Q: The target is the flagellar protein FliT from Neptuniibacter: MSVLIDSAKQALAQSQAMYNAAKSNDWESVQEIQVSHSQLVSQLVIADVSPELSTELRPLLEQIRVLNSKTEALAETVKKGLIQEQKNLDKANKMQNALDAFK
The starting antibody Fv, with heavy (HC) and light (LC) chains each numbered sequentially, is: VH: QVQLVQSGAEVKKPGASVKVSCKASGYNFIAHPINWVRQAPGQGLEWMGWIFPGNGDTNYAQKVQGRVTMTADTSTSTAYMDLRSLRSDDTAVYYCARLGFSLYTLSQIGLDVWGQGTTVTVSS VL: DIVMTQTPLSLSVTPGQPASISCKSSQSLLNVLGINLLYWYLQKPGQPPQLLIYEASNRFSGVPDRFSGSGSGTDFTLKISRVEAEDVGIYYCMQIKNQKLTFGQGTKVEIK

This is the structural model for those sequences.
């Protein structure tokens, strides 16, 4: 029905907002949107819909999937970078501790 | 690690109420529905309903509609199932289970994490 | 409500032999994206159910590759290529469509 289409359009807007926030390194906004977004999309995926409504819903859900995949890819890239930075800090701390032992 | 831990066994008389708790850990509690599933002795699995802790939305199976209330306390990451007006045929093991969903693939994973079960016995 | 019908209800298998369980739904389980909202669970004696297969054919993490799911729409099959002792228990199919979950009656699998 039109309620499901409106919900899908809202979810698409949320996916776009999450992707834009991710590109700007604003992960707090991503997390804030993600909870309501997750609930909305999971309900759309399990909804029983007429063939006519399905024809309209499917392209919206496919766009949501694409945007969410892009946001996930950005998150993985940032996570890998943070892990490497922590490893570099651990090395630096170990070196500093060794240097301090020579004082 | 994702874990659901339930409250202990209960013995009740017909007409009483029971409230089973399900404490979640290791994942974002407000992002996934908690389902309640029961199993009478020697019987199959029967879905009772779910709650979405993020906003309190619920959906109850018709058989228990009007007798069940599902709630969630987000501050303790604990879900509750309150079943009223107990009958002898409510004797069962009650499970909580998380409904997993992947936003990345739009995949409905299903009931991927289960509590250990809570035995509720209703007898005169 | 969607009715889920499993056959057989009981199965006795010689160790190392294959087993096959059928699940039929009263309505199509295809969602708007063409994905089957059909799930398989194993409940070992004295344990809660554990997820084996999600969305008809995907093995859940840690599930051995001797388990496979197939089918689409209303007819689904779980196959165990070589039954082992730890596979004993009751197998359930389940659907999630329409925001209500429905289990089949269960299939008890025993080793003979």
């Amino acid at each position: 029905m039109s309620v499901l289409i409106d919900s899908a359009k809202q979810a698409l807007a949320q996916s776009q907002a999450m992707y834009n926030a991710a590109k700007s390194n604003d992960w707090e906004s991503v997390q804030e949107i993600q909870v309501s977004h997750s609930q909305l999309v999971s309900q759309l995926v399990i909804a029983d819909v007429s063939p006519e409504l399905s024809t309209e819903l499917r392209p919206l859900l496919e766009q949501i999937r694409v945007l969410n995949s892009k946001t996930e890819a950005l998150a993985e890239t940032v996570k890998k970078g943070l892990i490497q930075e922590q490893k570099n800090l651990d090395k630096a701390n170990k070196m500093q501790n060794a240097l301090d032992a020579f004082k | 690690q994702v874990q659901l831990v339930q409250s202990g066994a209960e013995v009740k008389k017909p007409g009483a109420s029971v409230k089973v708790s399900c404490k979640a850990s290791g994942y974002n509690f407000i992002a996934h529905p908690i389902n309640w599933v029961r199993q009478a002795p020697g019987q199959g699995l029967e879905w009772m309903g779910w709650i979405f802790p993020g906003n309190g939305d619920t959906n109850y199976a018709q058989k228990v509609q009007g007798r069940v209330t599902m709630t969630a306390d987000t501050s303790t990451s604990t879900a509750y199932m309150d079943l009223r007006s107990l009958r002898s045929d409510d004797t069962a093991v009650y499970y909580c289970a998380r409904l997993g969903f992947s936003l990345y693939t739009l995949s409905q994973i299903g009931l991927d994490v289960w509590g250990q079960g809570t035995t509720v016995t209703v007898s005169s | 409500d969607i009715v889920m019908t499993q056959t057989p209800l009981s199965l006795s298998v010689t160790p190392g032999q294959p087993a096959s369980i059928s699940c039929k739904s009263s309505q199509s389980l295809l969602n708007v994206l063409g994905i089957n909202l059909l799930y398989w669970y194993l409940q070992k004696p004295g344990q809660p159910p554990q997820l084996l297969i999600y969305e008809a054919s995907n093995r859940f993490s840690g599930v051995p590759d001797r388990f496979s799911g197939s089918g689409s729409g209303t007819d689904f099959t779980l196959k165990i290529s070589r039954v082992e002792a730890e596979d004993v228990g009751i197998y359930y199919c389940m659907q999630i469509k329409n925001q209500k979950l429905t289990f089949g009656q269960g299939t008890k699998v025993e080793i003979k």

A: All structures and binding effects here are model predictions, with no measurement behind them.

Q: Which binds more tightly, the starting reference or a candidate with HC F52M + LC L37I + LC N98L?

A: The reference, by prediction. HC M52 in CDR-H2 still meets target Q39, but neighbouring HC N55 and D57 lose their hydrogen bonds to it. LC I37 only grazes target I46, and LC L98 loses the backbone hydrogen bond there.

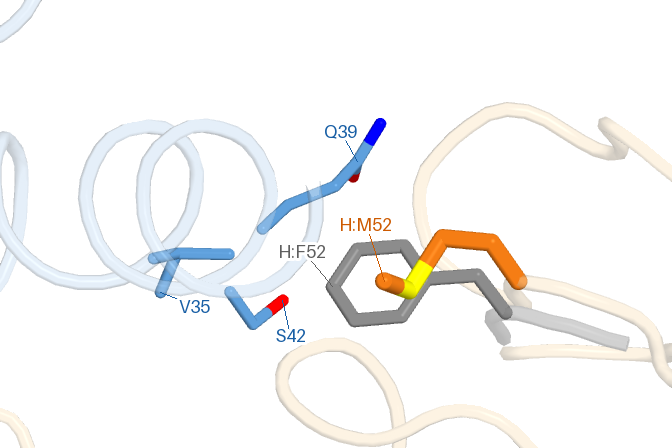
HC F52M near target V35, Q39 and S42, with the old side chain gray, the new one orange and target residues blue. Here and below, any dashes link polar atoms that lie close in one sampled model; a bond that most other predictions lack is treated as absent in the text.

Q: How would binding shift with HC Y104F + HC Q108E + HC L111G?

A: It would likely weaken sharply. In CDR-H3, residue 104 leaves target E72 for the hydrophobic V41, V45, L61 and I64, while HC E108 loses target I46. HC 111 makes no lasting contact either way, but a flexible glycine may let the loop rearrange.

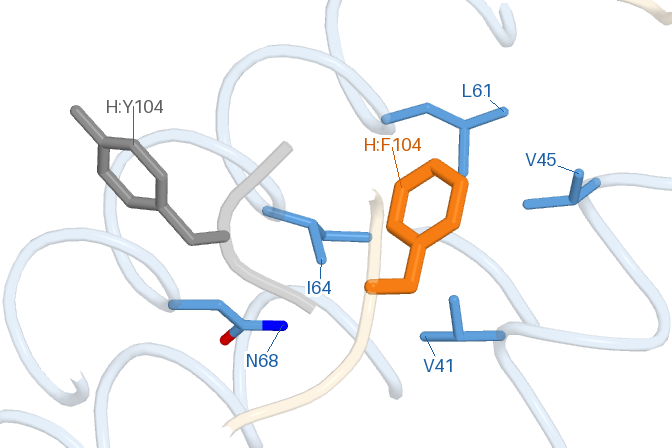
HC Y104F near target V41, V45, L61 and I64, with the old binder laid onto the new pose.

Q: Which direction does binding move with HC D57S + HC Q108F?

A: It stays about flat in the prediction. HC S57 keeps the hydrogen bond to target Q39, so the charge seems dispensable. HC F108 extends from target I46 to S42 and V45, while LC Q99 loses its packing against target Q43.

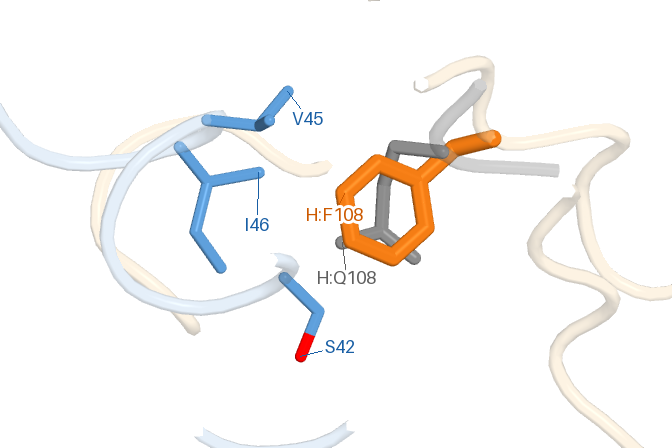
HC Q108F near target S42, V45 and I46.

Q: Is the effect of HC F52T + HC F101Y + HC L106V on affinity positive, negative or null?

A: Negative, as modelled. In CDR-H3, Y101 trades target V41, S42 and V45 for a hydrogen bond to S38, and the shorter V106 loses target V41 and L61. HC T52 hardly reaches target Q39. New hydrogen bonds apparently cannot repay the lost hydrophobic contact.

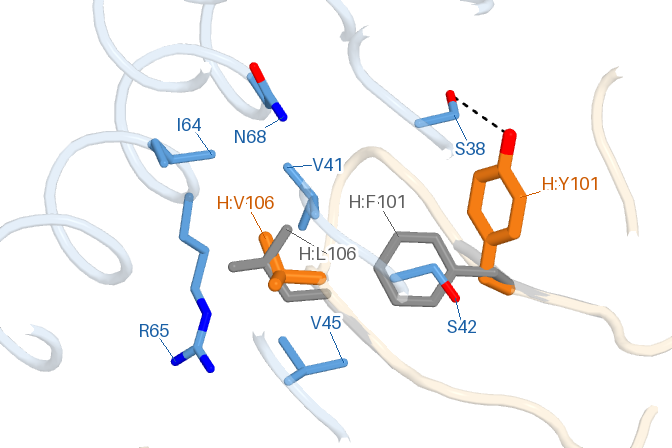
HC L106V and F101Y near target S38, V41, V45 and R65.

Q: Would HC N55D + HC Y104Q + LC V32W help or hurt?

A: They are predicted to hurt badly. HC D55 still bonds to target Q39 and HC Q104 still meets target E72. LC W32 in CDR-L1 even adds backbone bonds to target L44 and V45. However, HC D57, LC I96 and LC K97 all lose contacts, so the bulky indole may unseat other loops.

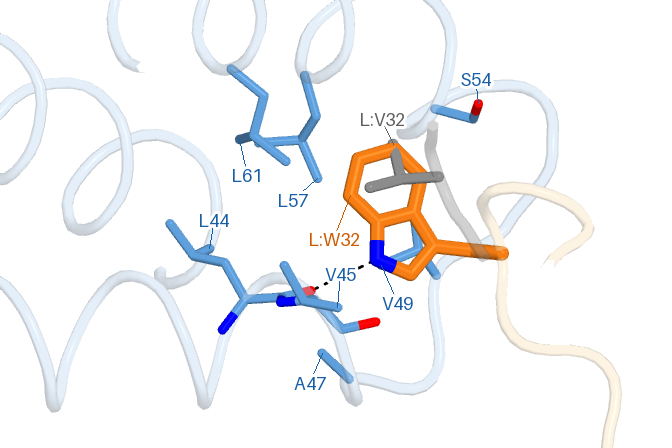
LC V32W near target L44, V45, V49, L57 and L61.

Q: Which binds more tightly, HC F101Y + HC L103V + LC N98S or the reference?

A: The reference, by a wide predicted margin. HC Y101 gives up target V41 and V45. HC V103 keeps target H37 and the backbone bond to N68, but falls short of Q34, S38 and V41. In CDR-L3, S98 lets go of target I46 and D48.

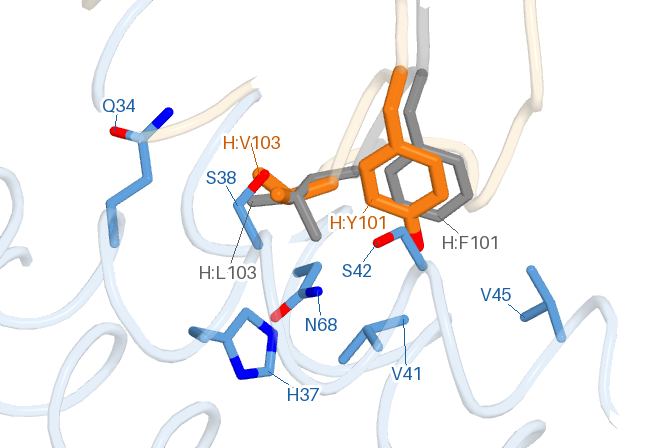
HC L103V and F101Y near target H37, S38, V41 and V45.

Q: How would binding shift with HC L106V + LC I96L?

A: It would probably weaken. LC L96 holds target I46 as isoleucine does, but HC V106 again loses target V41 and L61, keeping only R65. Valine seems too short to span these helices.

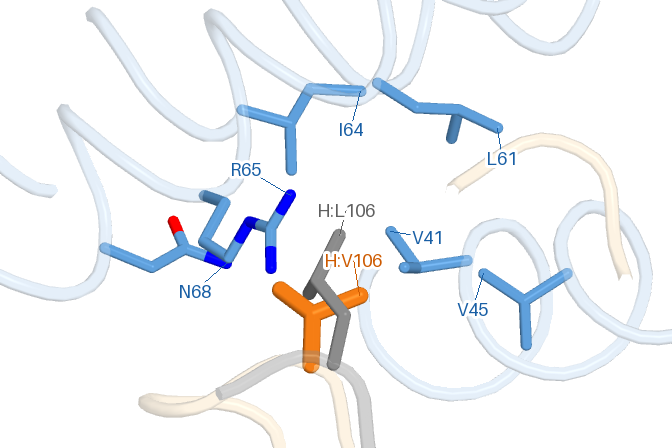
HC L106V near target V41, L61 and R65.

Q: Which way does binding move with HC Y104N + LC I35L + LC N98F?

A: Essentially nowhere, by prediction. HC N104 gains a hydrogen bond to target E72, while LC K97 loses its salt bridge to target D48, perhaps cancelling the gain. LC F98 preserves the backbone bond to target I46, and LC 35 stays off the interface.

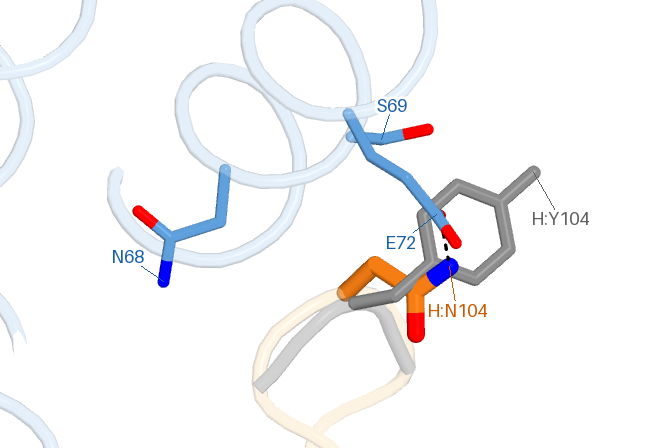
HC Y104N near target N68, S69 and E72.

Q: Is the effect of HC Y104F + LC F60Y positive, negative or null?

A: Roughly null, as computed. HC F104 rests against target E72 just as tyrosine does, and LC 60 in CDR-L2 lies away from the target. The hydroxyl at HC 104 looks unimportant, and its removal alone probably does not explain the earlier Y104F candidate.

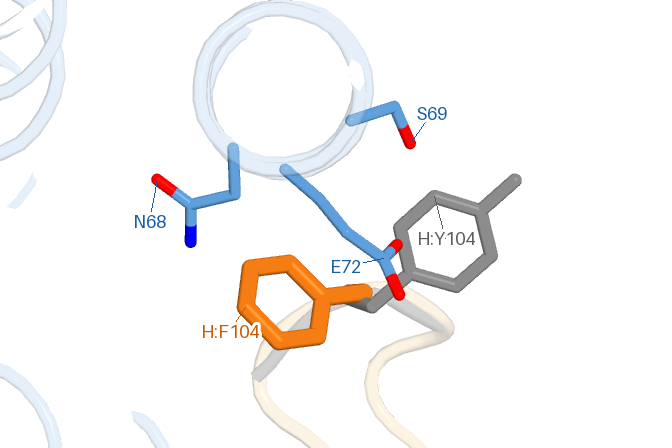
HC Y104F near target N68, S69 and E72.

Q: Would HC A31N + HC F52Y + HC L106W help or hurt?

A: They would likely hurt considerably. HC N31 merely brushes the target, and HC Y52 adds target Q43. HC W106 gains target V45 and I64 but loses L61. Hydrogen bonds from HC L103 to target N68 and HC D57 to target Q39 disappear, suggesting crowding.

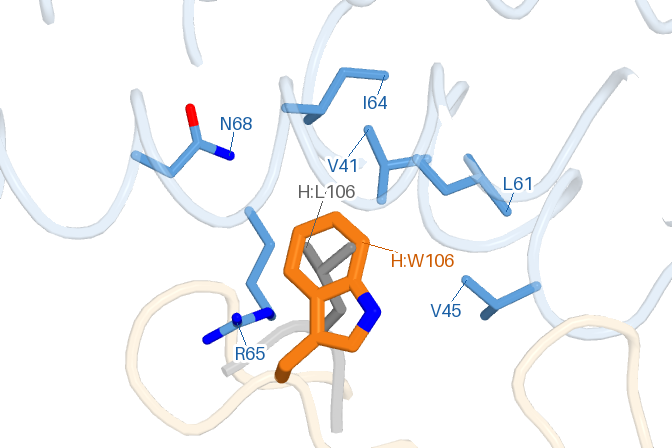
HC L106W near target V41, V45, L61, I64 and R65.

Q: Which binds more tightly, HC Y104S + LC K97L or the reference?

A: The candidate, by prediction, and it becomes the reference. HC S104 hydrogen-bonds to target E72, where tyrosine only makes contact; a small hydroxyl suits a carboxylate. LC L97 gives up the salt bridge but stays against target D48, which gains a hydrogen bond from LC Q27. Either mutation could be responsible.

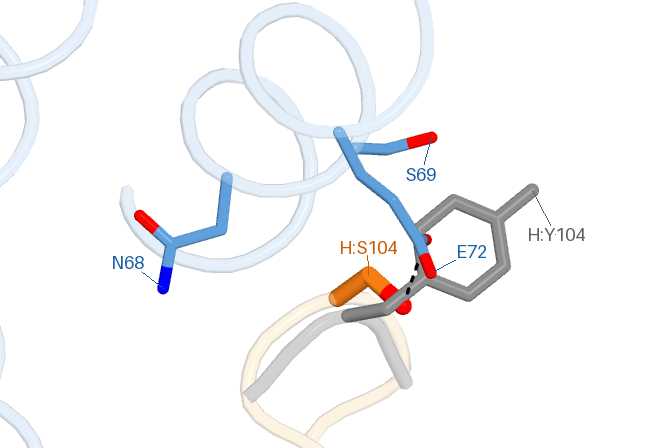
HC Y104S near target N68, S69 and E72.

Q: How would binding shift with HC S104Q + LC L33A?

A: It would likely weaken. HC Q104, perhaps too long, touches target E72 without the hydrogen bond. In CDR-L1, A33 loses both the packing against target L61 and the backbone bond to R58.

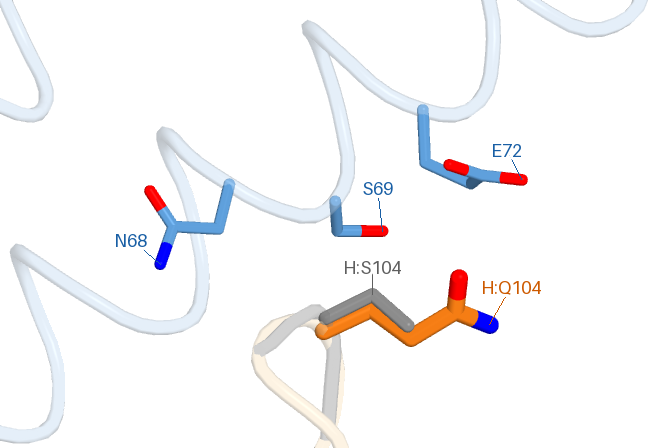
HC S104Q near target N68, S69 and E72.

Q: Which direction does binding move with HC N28R + HC Q108A + LC L33F?

A: Upward in the prediction, so all three mutations join the reference. In CDR-H1, where asparagine only skims target V35, the long R28 hydrogen-bonds to target Q34 and the backbone of Q31. LC F33 loses its backbone bond but spreads across target R58, L61, E62 and R65, whose aliphatic parts suit a ring. HC T105 gains a backbone bond to target R65. Together these seem to outweigh HC A108 nearly leaving target I46.

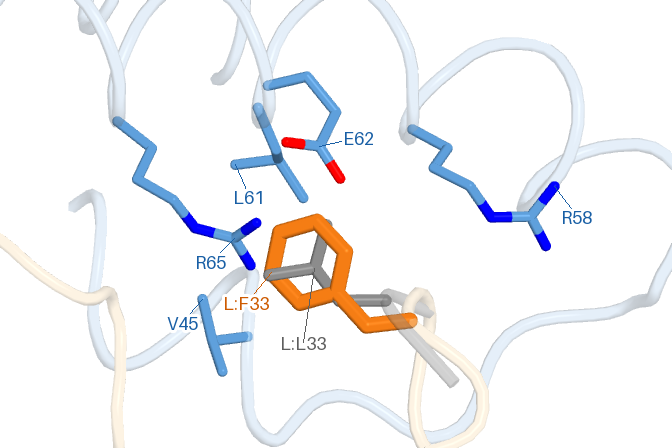
LC L33F near target R58, L61, E62 and R65.

Q: Is the effect of HC I30F + LC L37D positive, negative or null?

A: Negative, as modelled. HC F30 reaches target Q39 as well as V35, but LC D37 abandons target I46, a poor partner for a charge. The antibody settles differently, and HC R28 and N55 lose their bonds to target Q31 and Q39, respectively.

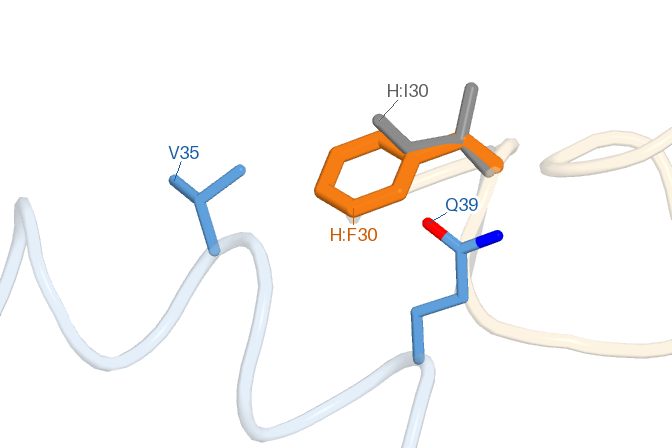
HC I30F near target V35 and Q39, with the old binder laid onto the new pose.

Q: Would HC R28I + LC N31L + LC V32M help or hurt?

A: They are expected to hurt greatly. HC I28 cannot make arginine's bonds to target Q31 and Q34, and LC L31 lacks the amide that bonds to the target V45 backbone. LC M32 keeps target L57 and L61 but loses S54 and R58.

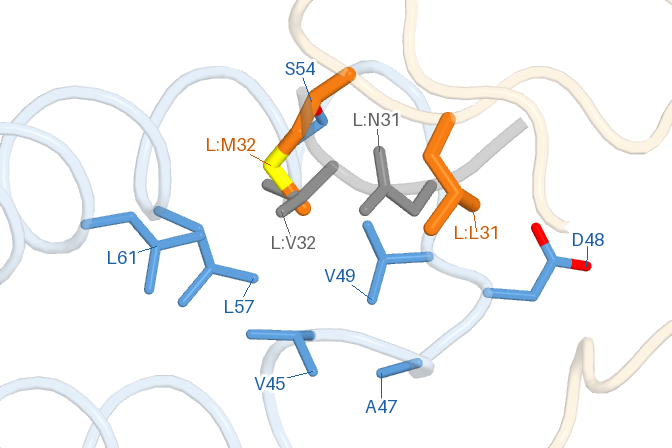
LC V32M and N31L near target V45, A47, S54, L57 and L61.

Q: Which binds more tightly, HC F101Y + HC T105D or the reference?

A: The reference, by prediction. HC Y101 again loses target V41 and V45, plausibly because its hydroxyl fits poorly against valines. HC D105 forms no salt bridge with target R65 and loses the backbone bond to it.

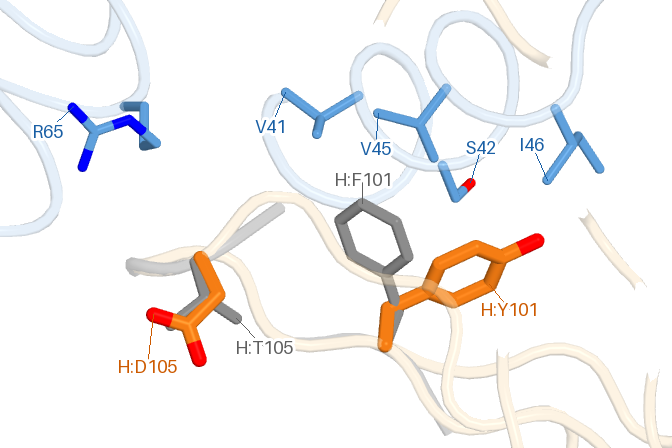
HC F101Y and T105D near target V41, S42, V45 and R65.

Q: How would binding shift with HC S104A + HC L106I + LC L37F?

A: It would probably weaken. HC A104 has no hydroxyl for target E72, the differently branched HC I106 loses target V45 and L61, and LC F37 leaves target I46. The antibody also repositions, breaking the CDR-H2 hydrogen bonds to target Q39.

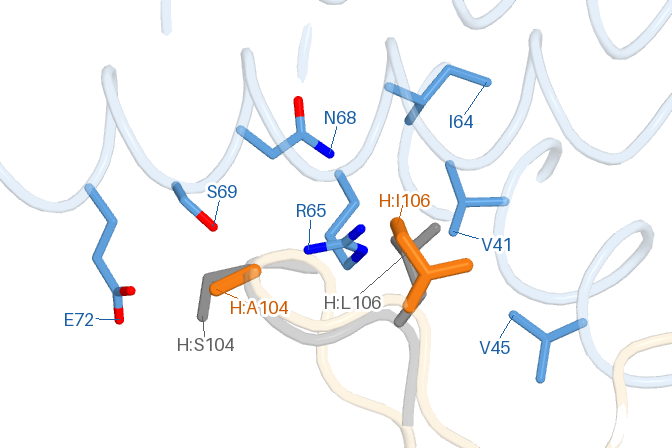
HC L106I and S104A near target V41, V45, R65 and E72.

Q: Which design comes out best overall?

A: The one carrying HC N28R + HC Y104S + HC Q108A + LC L33F + LC K97L. It is predicted to bind far better than the start, with a confidently modelled interface: VH: QVQLVQSGAEVKKPGASVKVSCKASGYRFIAHPINWVRQAPGQGLEWMGWIFPGNGDTNYAQKVQGRVTMTADTSTSTAYMDLRSLRSDDTAVYYCARLGFSLSTLSAIGLDVWGQGTTVTVSS VL: DIVMTQTPLSLSVTPGQPASISCKSSQSLLNVFGINLLYWYLQKPGQPPQLLIYEASNRFSGVPDRFSGSGSGTDFTLKISRVEAEDVGIYYCMQILNQKLTFGQGTKVEIK

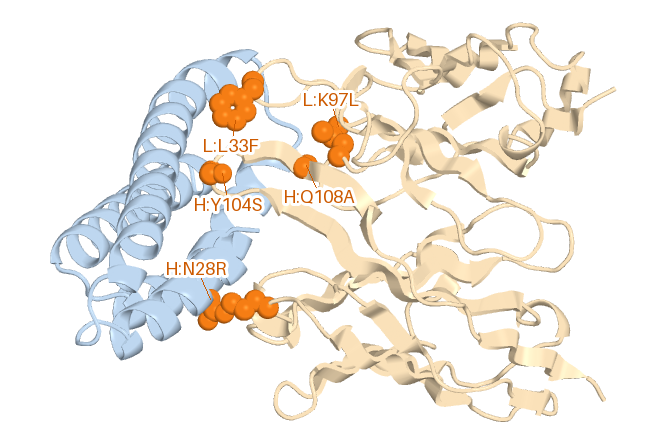
The whole final complex, with the target pale blue, the binder pale orange and side chains that differ from the start as orange spheres.

Q: What does this target want from a binder?

A: The predictions favor closely fitting hydrophobic side chains over target V41, V45, I46 and L61: phenylalanine at HC 101 and LC 33, leucine at HC 103, HC 106 and LC 37, and valine at LC 32.

Around that core, they favor hydrogen bonds. HC R28 reaches target Q31 and Q34, HC N55 and D57 hold target Q39 beside HC F52, and the small HC S104 meets target E72. LC N31 bonds to the backbone of target V45, while LC Q27 and N98 engage the target loop around D48, where a salt bridge appears optional. HC 108 tolerates both alanine and phenylalanine.

Candidates fare worse with tyrosine at HC 101, any tested replacement at HC 52, HC 106 or LC 37, or larger residues at LC 32. Since mutations come in groups, these individual preferences are inferences. The predictions also argue against adding bulk for extra local contact when it costs hydrogen bonds elsewhere.